# A two-helix minibinder against a Rhodococcus ANTAR domain protein

The surface this binder covers belongs to an ANTAR domain-containing protein from Rhodococcus. It is mostly helical, a strip of nonpolar side chains bordered by charged residues and loops. The binder, 67 residues long, lays two helices along it.

Target sequence: MAEMARVIQQEHGSVEGTLLSITAEAVRLIPGADHAGITLVVRNRRIESRGATDELPRRVDALQEETGQGPCLDTVWKHHSVSVPDMAREDRWPQFAPAASEAGVRSMLTFRLYTHHDHLGALNLYSDAVHGFDDADDDVGVLLATHAALALVAAEQEHNFESALATRDVIGQAKGIIMERYDLRADAAFAMLVRLSQDWHTPVTDLATKIARREPE

Starting binder: MDEKEEEIKQFERMIEIIEEVFEEMRKALERADRDDDDGEEEKEYFEFIKDNLRKVYRRLKKRFEKL

The predicted pose of the binder on its target:
Amino acid sequence: MAEMARVIQQEHGSVEGTLLSITAEAVRLIPGADHAGITLVVRNRRIESRGATDELPRRVDALQEETGQGPCLDTVWKHHSVSVPDMAREDRWPQFAPAASEAGVRSMLTFRLYTHHDHLGALNLYSDAVHGFDDADDDVGVLLATHAALALVAAEQEHNFESALATRDVIGQAKGIIMERYDLRADAAFAMLVRLSQDWHTPVTDLATKIARREPE
Amino acid sequence: MDEKEEEIKQFERMIEIIEEVFEEMRKALERADRDDDDGEEEKEYFEFIKDNLRKVYRRLKKRFEKL
Repeated sequence: MAEMARVIQQEHGSVEGTLLSITAEAVRLIPGADHAGITLVVRNRRIESRGATDELPRRVDALQEETGQGPCLDTVWKHHSVSVPDMAREDRWPQFAPAASEAGVRSMLTFRLYTHHDHLGALNLYSDAVHGFDDADDDVGVLLATHAALALVAAEQEHNFESALATRDVIGQAKGIIMERYDLRADAAFAMLVRLSQDWHTPVTDLATKIARREPE
Repeated sequence: MDEKEEEIKQFERMIEIIEEVFEEMRKALERADRDDDDGEEEKEYFEFIKDNLRKVYRRLKKRFEKL
């Protein structure tokens, strides 16, 4: 059982570990990629910096949030990818580009993360050289962005499943205690738990948690 | 002189990643079908992802044949 749990955990890993593996692959597979990171855009245009290979992606994400400009914000709304061949000469983002250039970004390549929810994101690659990326890098970037998007989808699905299992587990524990204490069948013990939940105006999961912890009341 | 050998190794890694992504896509589609009745939007999403991966695969294979 413990070995099986470790195998499953290693195959899926934590979402952060998977995202770090993907950005590390980007730096390894793409010659011009000196830094990589994943940007999630959440409600109210807040930015979460994920999987950053070092501090540079985090700084660039902060600059985009501060200026309200940048390829990550525009990519997730308009384009599959955005290329910045020379950040010092970039006119599209007049506040972001000079700041990113001063932070050390010479060129940048950004790919949209496609999920099936309204979660918006981008895989970002940064080069210390102007024109650090070529057309072949687009295919690698799309592949890795697709992998990251699916990793996020899988993590969400896994979290929902684990939450449901934890809920069932604590209800099962409470049910077993009621069965033993009141000499009831499982279905009757569950019905009793539901009735107590209704009578006490307490969610079944909260009541089950109190019973499983052996709290006096 | 391991430049060509390194390029072949990188190509093999890219193929492995494509296979991993297809497998994760298949698993995600199965989870989506299980959890929800209106799978047409999700089917279109996964079809779009599949088409992009096939394009990437073709370009990588062509690049590898030039080695």

Every structure and outcome here is a model's prediction of binding, with nothing measured. Each trial mutates the running best, initially the starting binder, and is compared with it. Mutated residues always belong to the binder, and their contact partners to the target.

## 1. E42L/I49V/L53E

All three mutations lie in helix 2, where E42 rests against the target's H116, and I49 and L53 against T146. The variant is far less likely to bind, by the model, and has no reliable pose. Placing a charge at the nonpolar position 53 is one plausible cost.

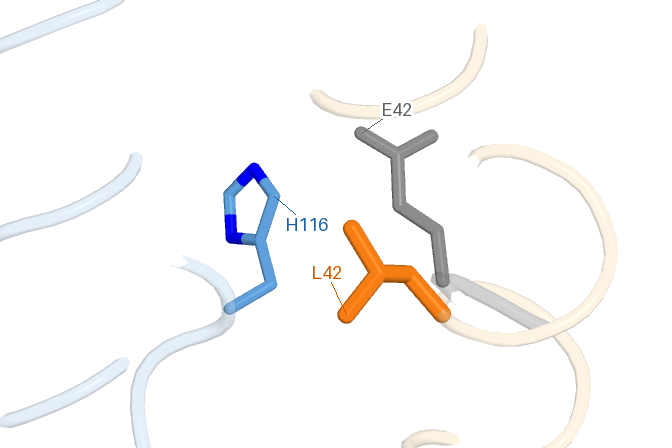
E42L near target H116, overlaid on the earlier pose, with the old side chain gray, the new one orange and target residues blue. These views use one predicted model apiece and draw its polar contacts as dashes; the description keeps to bonds found in a majority of the models.

## 2. M14A/R31E/Y45L

In helix 1, M14 touches the target's V140 and R31 hydrogen-bonds to Q157. In helix 2, Y45 lies along the target's Y114, T115 and H116 loop and hydrogen-bonds to the Y114 backbone. The modelled interaction gets much weaker, with no dependable placement. Leucine cannot make that hydrogen bond, though the charge reversal at 31 may also matter.

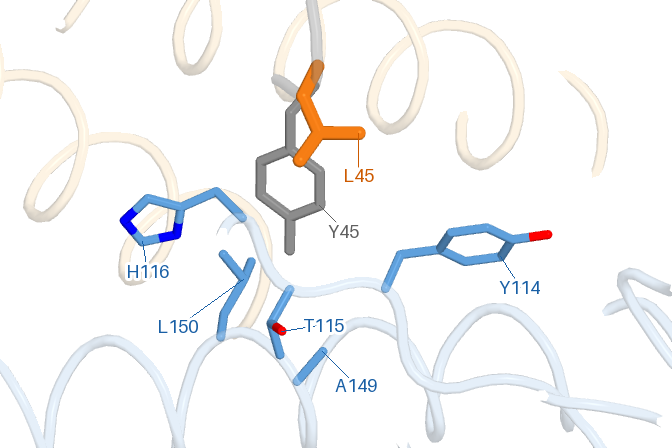
Y45L overlaid on the earlier pose, with target Y114, T115, H116, A149 and L150.

## 3. Q10R

Q10, early in helix 1, leans on the target's L29. With arginine here, the design is a far better predicted binder and becomes the running best. R10 still meets L29, and the binder's distant R63 gains contact with A136. The improvement belongs to this one mutation, but the contacts do not explain its size.

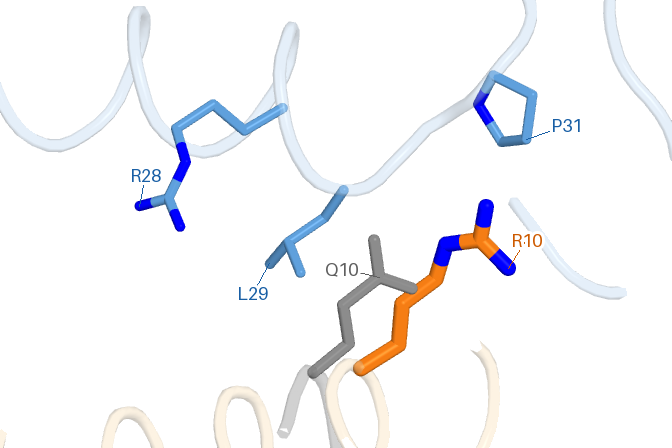
Q10R with target R28, L29 and P31.

## 4. A28L/Y45H/R63F

The backbone of binder A28 hydrogen-bonds to the target's Q157. Y45 holds the loop and now also touches V153, while R63 meets A136. Predicted binding is much poorer, and the pose is uncertain. Histidine is aromatic but shorter than tyrosine, so it may not span the same site.

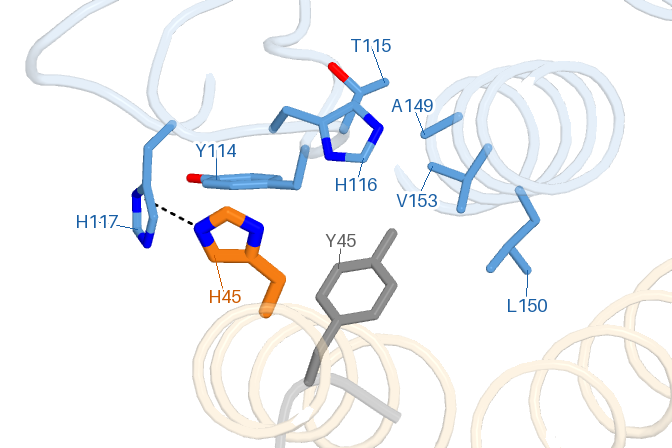
Y45H with target Y114 to H117, A149, L150 and V153.

## 5. R13K/E20V/F48Y

Binder R13 forms a salt bridge with the target's E25, touches L29 and sits near the like-charged R28. E20 grazes H147, and F48 rests on Y114. The modelled interaction weakens sharply. V20 settles against H147, but K13 loses the salt bridge and Y48 has no lasting partner. Those losses probably outweigh the new contact.

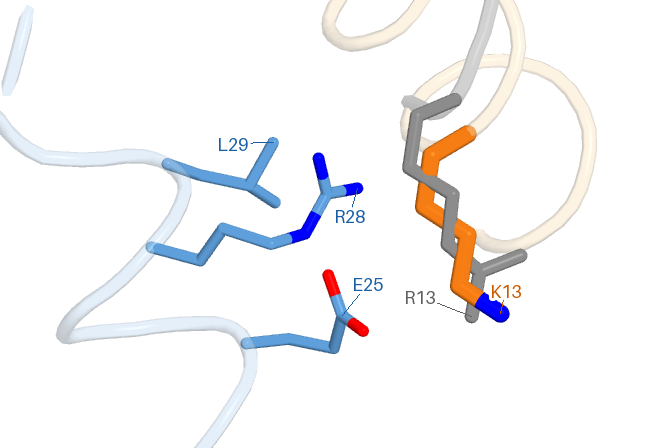
R13K with target E25, R28 and L29.

## 6. I17L/Y45F/V56A

Binder I17 nestles among the target's E25, L143 and L144, Y45 lies on the loop, and V56 touches V142. By the model, binding becomes far less likely, and no convincing pose emerges. These modest changes alter a branch point, remove a hydroxyl and trim a side chain, so the fit may be tight at one or more of the sites.

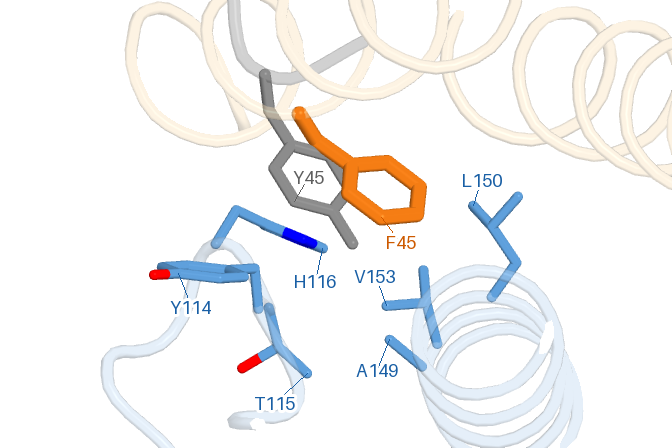
Y45F overlaid on the earlier pose, with target Y114 to H116, A149, L150 and V153.

## 7. E24A/M25F/Y45F

In helix 1, E24 skims the target's H147 and M25 skims L150, while Y45 in helix 2 bonds to the loop. This is a much poorer predicted binder. A24 and F25 both reach L150, but F45 keeps only Y114 contact and loses the hydrogen bond. The binder's A28 also lets go of Q157, and R34 of F161. The tyrosine hydroxyl may fix the ring in place, although it is not tested alone.

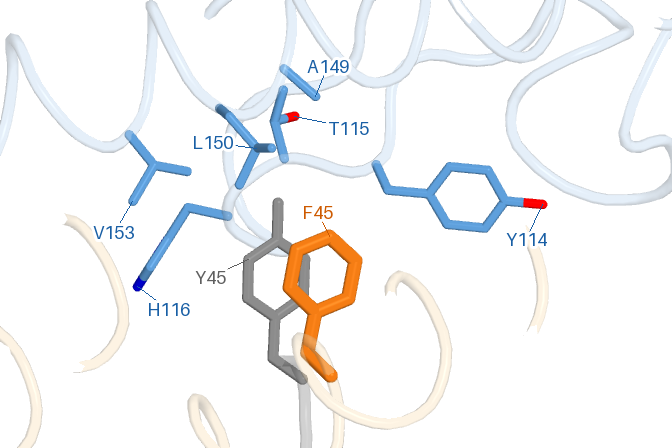
Y45F with target Y114 to H116, A149, L150 and V153.

## 8. R13K/V21L/R34V

Along helix 1, R13 pairs with the target's E25, V21 touches H147 and R34 lies against F161. The modelled interaction gets weaker. K13 touches E25 and L29 without a salt bridge, and V34 loses F161. Binder L21 and M25 gain L150, but I17 slips from E25 and L144, and A28 from Q157. Lysine again seems unable to reproduce arginine's pairing, despite having the same charge.

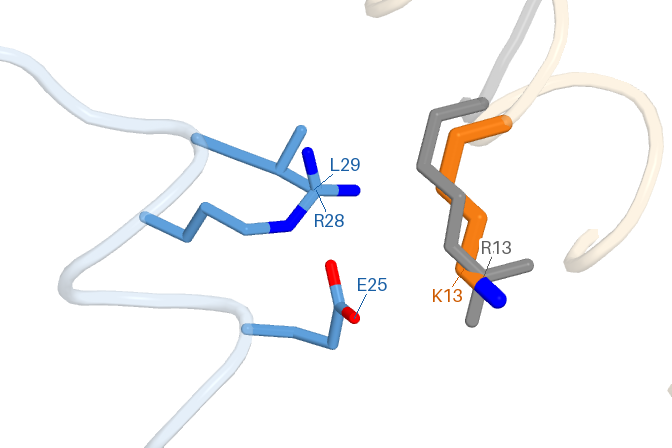
R13K with target E25, R28 and L29.

## 9. Y45D/L53T/R63L

These helix 2 positions meet the target's loop through Y45, T146 through L53 and A136 through R63. The model finds binding much less likely and cannot place the variant with confidence. Small polar residues at 45 and 53 probably leave much of the contact surface uncovered.

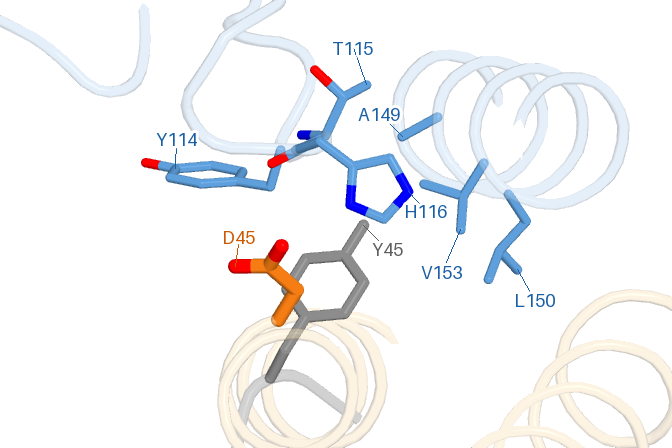
Y45D with target Y114 to H116, A149, L150 and V153.

## 10. R13H/I18W/Y45T

Binder R13 bridges to the target's E25, I18 rests on L143, and Y45 covers the loop. The result is a far poorer predicted binder with no trustworthy pose. Histidine is mostly uncharged, tryptophan may crowd L143, and threonine lacks tyrosine's reach. Any of these could contribute.

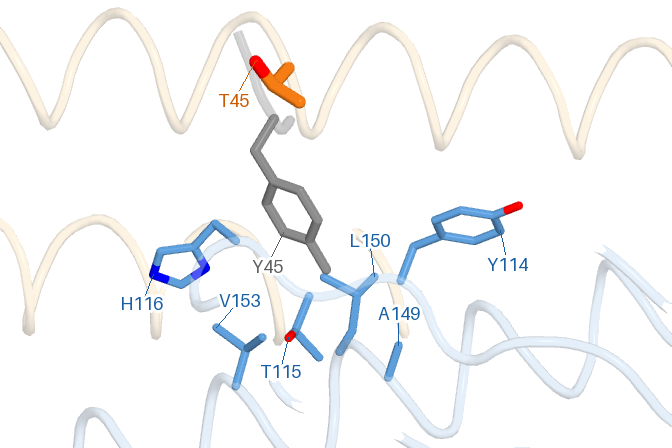
Y45T overlaid on the earlier pose, with target Y114 to H116, A149, L150 and V153.

## 11. E42D/F46L/R63T

In helix 2, E42 brushes the target's H116, F46 rests on L150 and R63 on A136. The variant is less likely to bind, by the model. D42 hydrogen-bonds to H116 and Q157, and binder I49 gains L150, but L46 hardly reaches L150 and T63 loses A136. The new hydrogen bonds apparently fail to repay the lost packing.

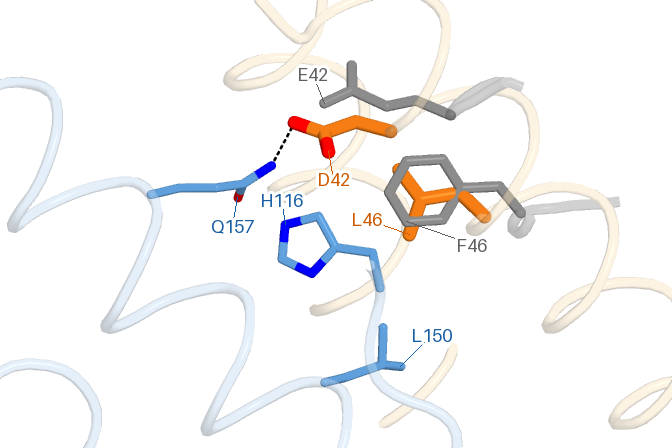
E42D and F46L with target H116, L150 and Q157.

## 12. M25I

Binder M25 makes only glancing contact with the target's L150. With isoleucine, the modelled interaction is about the same, and the running best stands. I25 sits against L150 and binder L60 gains D139, while R34 leaves F161 and I49 leaves T146. The gains and losses seem to cancel.

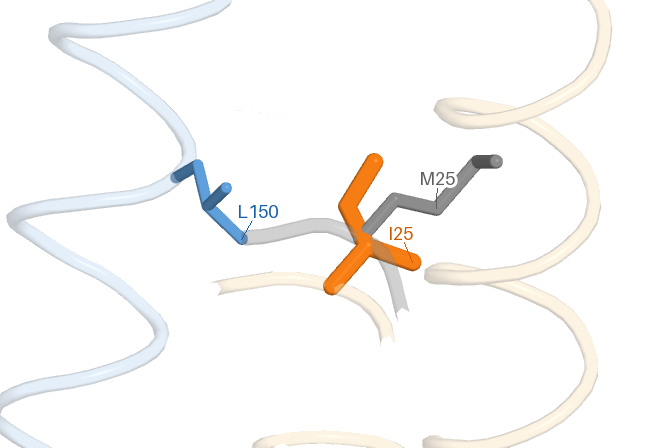
M25I with target L150.

## 13. A28M/I49L/N52L

Binder A28 contributes a backbone hydrogen bond to the target's Q157, I49 touches T146, and N52 has no regular partner. This variant is a better predicted binder and becomes the running best.

M28 gives up the hydrogen bond but spreads over L150, V153 and A154. L49 keeps T146, and L52 reaches Y114 and V142. Elsewhere, binder E24 and M25 gain L150 and E42 bonds to Q157, while I17 loses E25 and R31 packs less against Q157. Wider nonpolar coverage is the likely benefit, though no single mutation can take the credit.

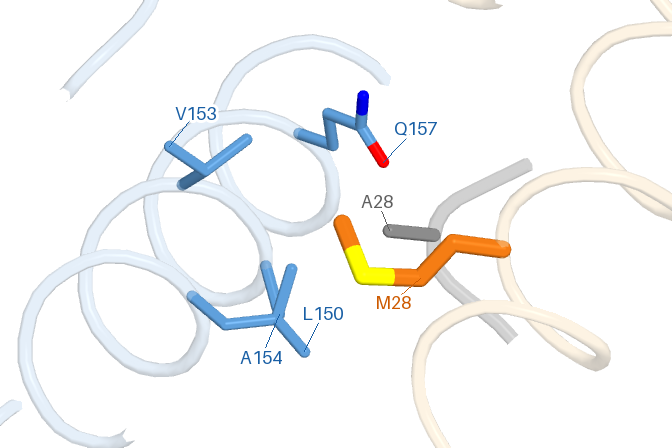
A28M with target L150, V153, A154 and Q157.

## 14. I17L/F48H/R59G

Binder I17 touches the target's L143 and L144, F48 rests on Y114, and R59 forms a salt bridge with D139. The modelled interaction becomes much weaker. L17 retains only L143, H48 stays on Y114, and G59 loses the salt bridge. Binder L49 gains L150, but E24 leaves it and L52 leaves V142. Poorer fit at 17 or a more polar ring at 48 could be responsible, and the role of the lost bridge is unresolved.

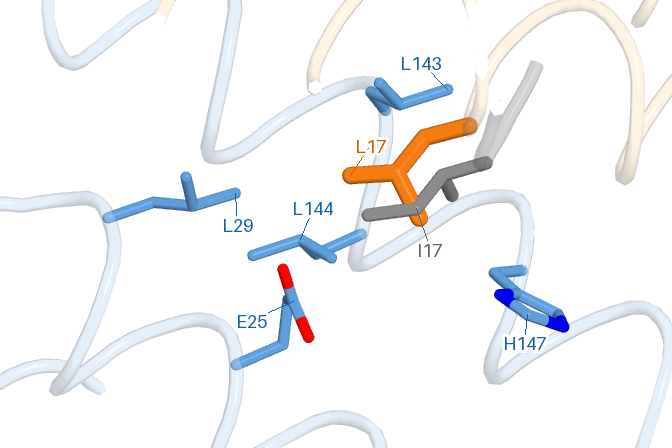
I17L with target E25, L29, L143, L144 and H147.

## 15. I17L/K27R/F48H

The contacts of I17 with the target's L143 and L144, and of F48 with Y114, are tested again, along with K27, which has no steady partner. Binding is far less likely, by the model. L17 touches E25 and L143 but misses L144, H48 only grazes Y114, and R27 remains free. Binder M14 loses L143, while L49 gains L150. With R59 intact this time, suspicion falls on I17L, F48H or both.

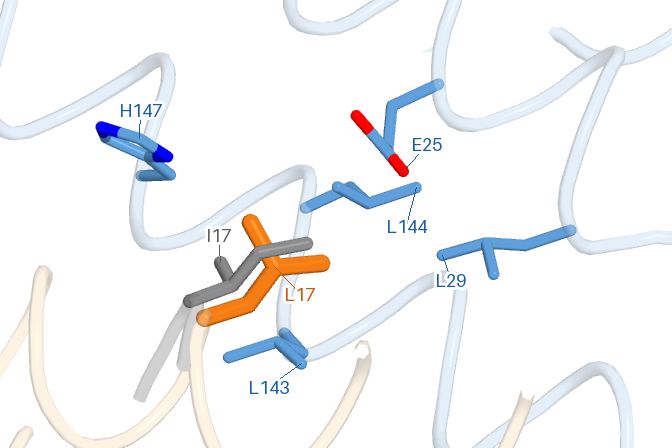
I17L with target E25, L29, L143, L144 and H147.

## 16. R13Y/E42S/L53S

Binder R13 pairs with the target's E25, E42 hydrogen-bonds to Q157, and L53 covers L143 and T146. The design is a much poorer predicted binder, with no well-defined pose. Tyrosine cannot form the salt bridge, and serine at 53 probably leaves a gap over a nonpolar patch.

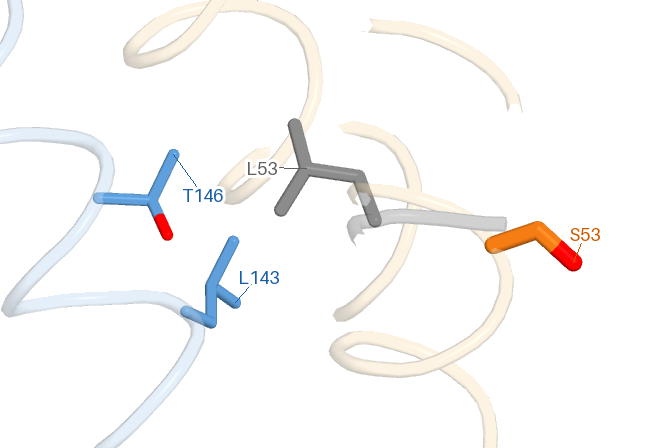
L53S overlaid on the earlier pose, with target L143 and T146.

## 17. M14A/M25A/R59G

Binder M14 touches the target's V140 and L143, M25 touches L150, and R59 pairs with D139. The modelled interaction gets stronger, making this the running best.

A14 and G59 now barely reach the target, while A25 keeps L150. Binder I17 regains E25, and R31 gains A154. M28 recovers the backbone bond to Q157 while leaving L150 and A154, and E42 loses its bond to Q157. Smaller side chains may let the helices settle differently, but the contacts give no clear explanation. M14A and R59G both appeared in poorer variants, so their effects depend on context or were masked there.

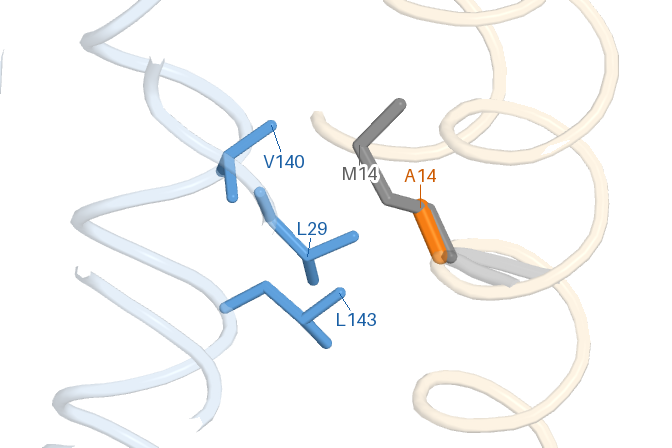
M14A with target L29, V140 and L143.

## 18. E42D/Y45L/L60I

In helix 2, E42 skims the target's H116 and Q157, Y45 bonds to the loop, and L60 touches D139. By the model, the variant is much less likely to bind. D42 hydrogen-bonds to H116 and Q157, and I60 keeps D139, but L45 loses H116 and the Y114 backbone bond. Binder M28 trades its Q157 bond for L150 and A154, and F46 gains L150, while R13 and R31 lose some packing. The missing tyrosine is again the likeliest cost.

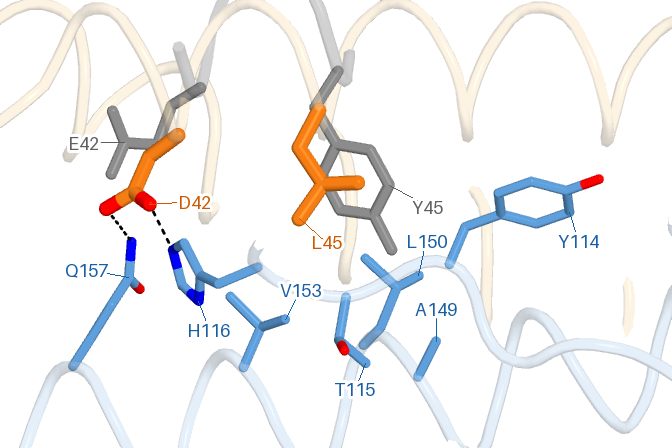
Y45L and E42D with target Y114 to H116, A149, L150, V153 and Q157.

## The resulting design

The overall best comes from trial 17 and carries Q10R/M14A/M25A/A28M/I49L/N52L/R59G. It is a far better predicted binder than the start, with a confidently modelled interface.

Final binder: MDEKEEEIKRFERAIEIIEEVFEEARKMLERADRDDDDGEEEKEYFEFLKDLLRKVYRGLKKRFEKL

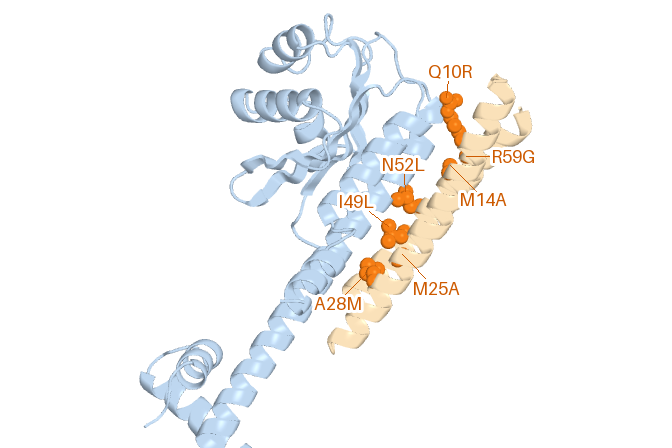
The final complex, with the target pale blue, the binder pale orange and side chains that differ from the start as orange spheres.

## What this target wants

The predictions favor a nonpolar center. On helix 1, binder I17, I18 and V21 cover the target's L143, L144 and H147, with A25 on L150 and M28 on V153. On helix 2, F48 meets Y114, and L49, L52 and V56 cover L150, T146 and V142. Small residues can suffice at 14, 25 and 59.

Binder Y45 appears to supply both a ring against the target's loop and a hydrogen bond to the Y114 backbone. Every variant replacing it is a far poorer predicted binder, although all carry other mutations too.

At the edges, the predictions favor arginine. Binder R10, on the target's L29, is the only improvement isolated to one mutation. R13 pairs with E25, R31 and R34 pair with E158, and R63 rests on A136.

The changes to avoid, on the evidence of combined mutations, are replacing Y45 or R13, putting a polar residue at 53, and making even conservative swaps at I17 or F48. Extra hydrogen bonds or packing are no guarantee of stronger predicted binding when these contacts are given up.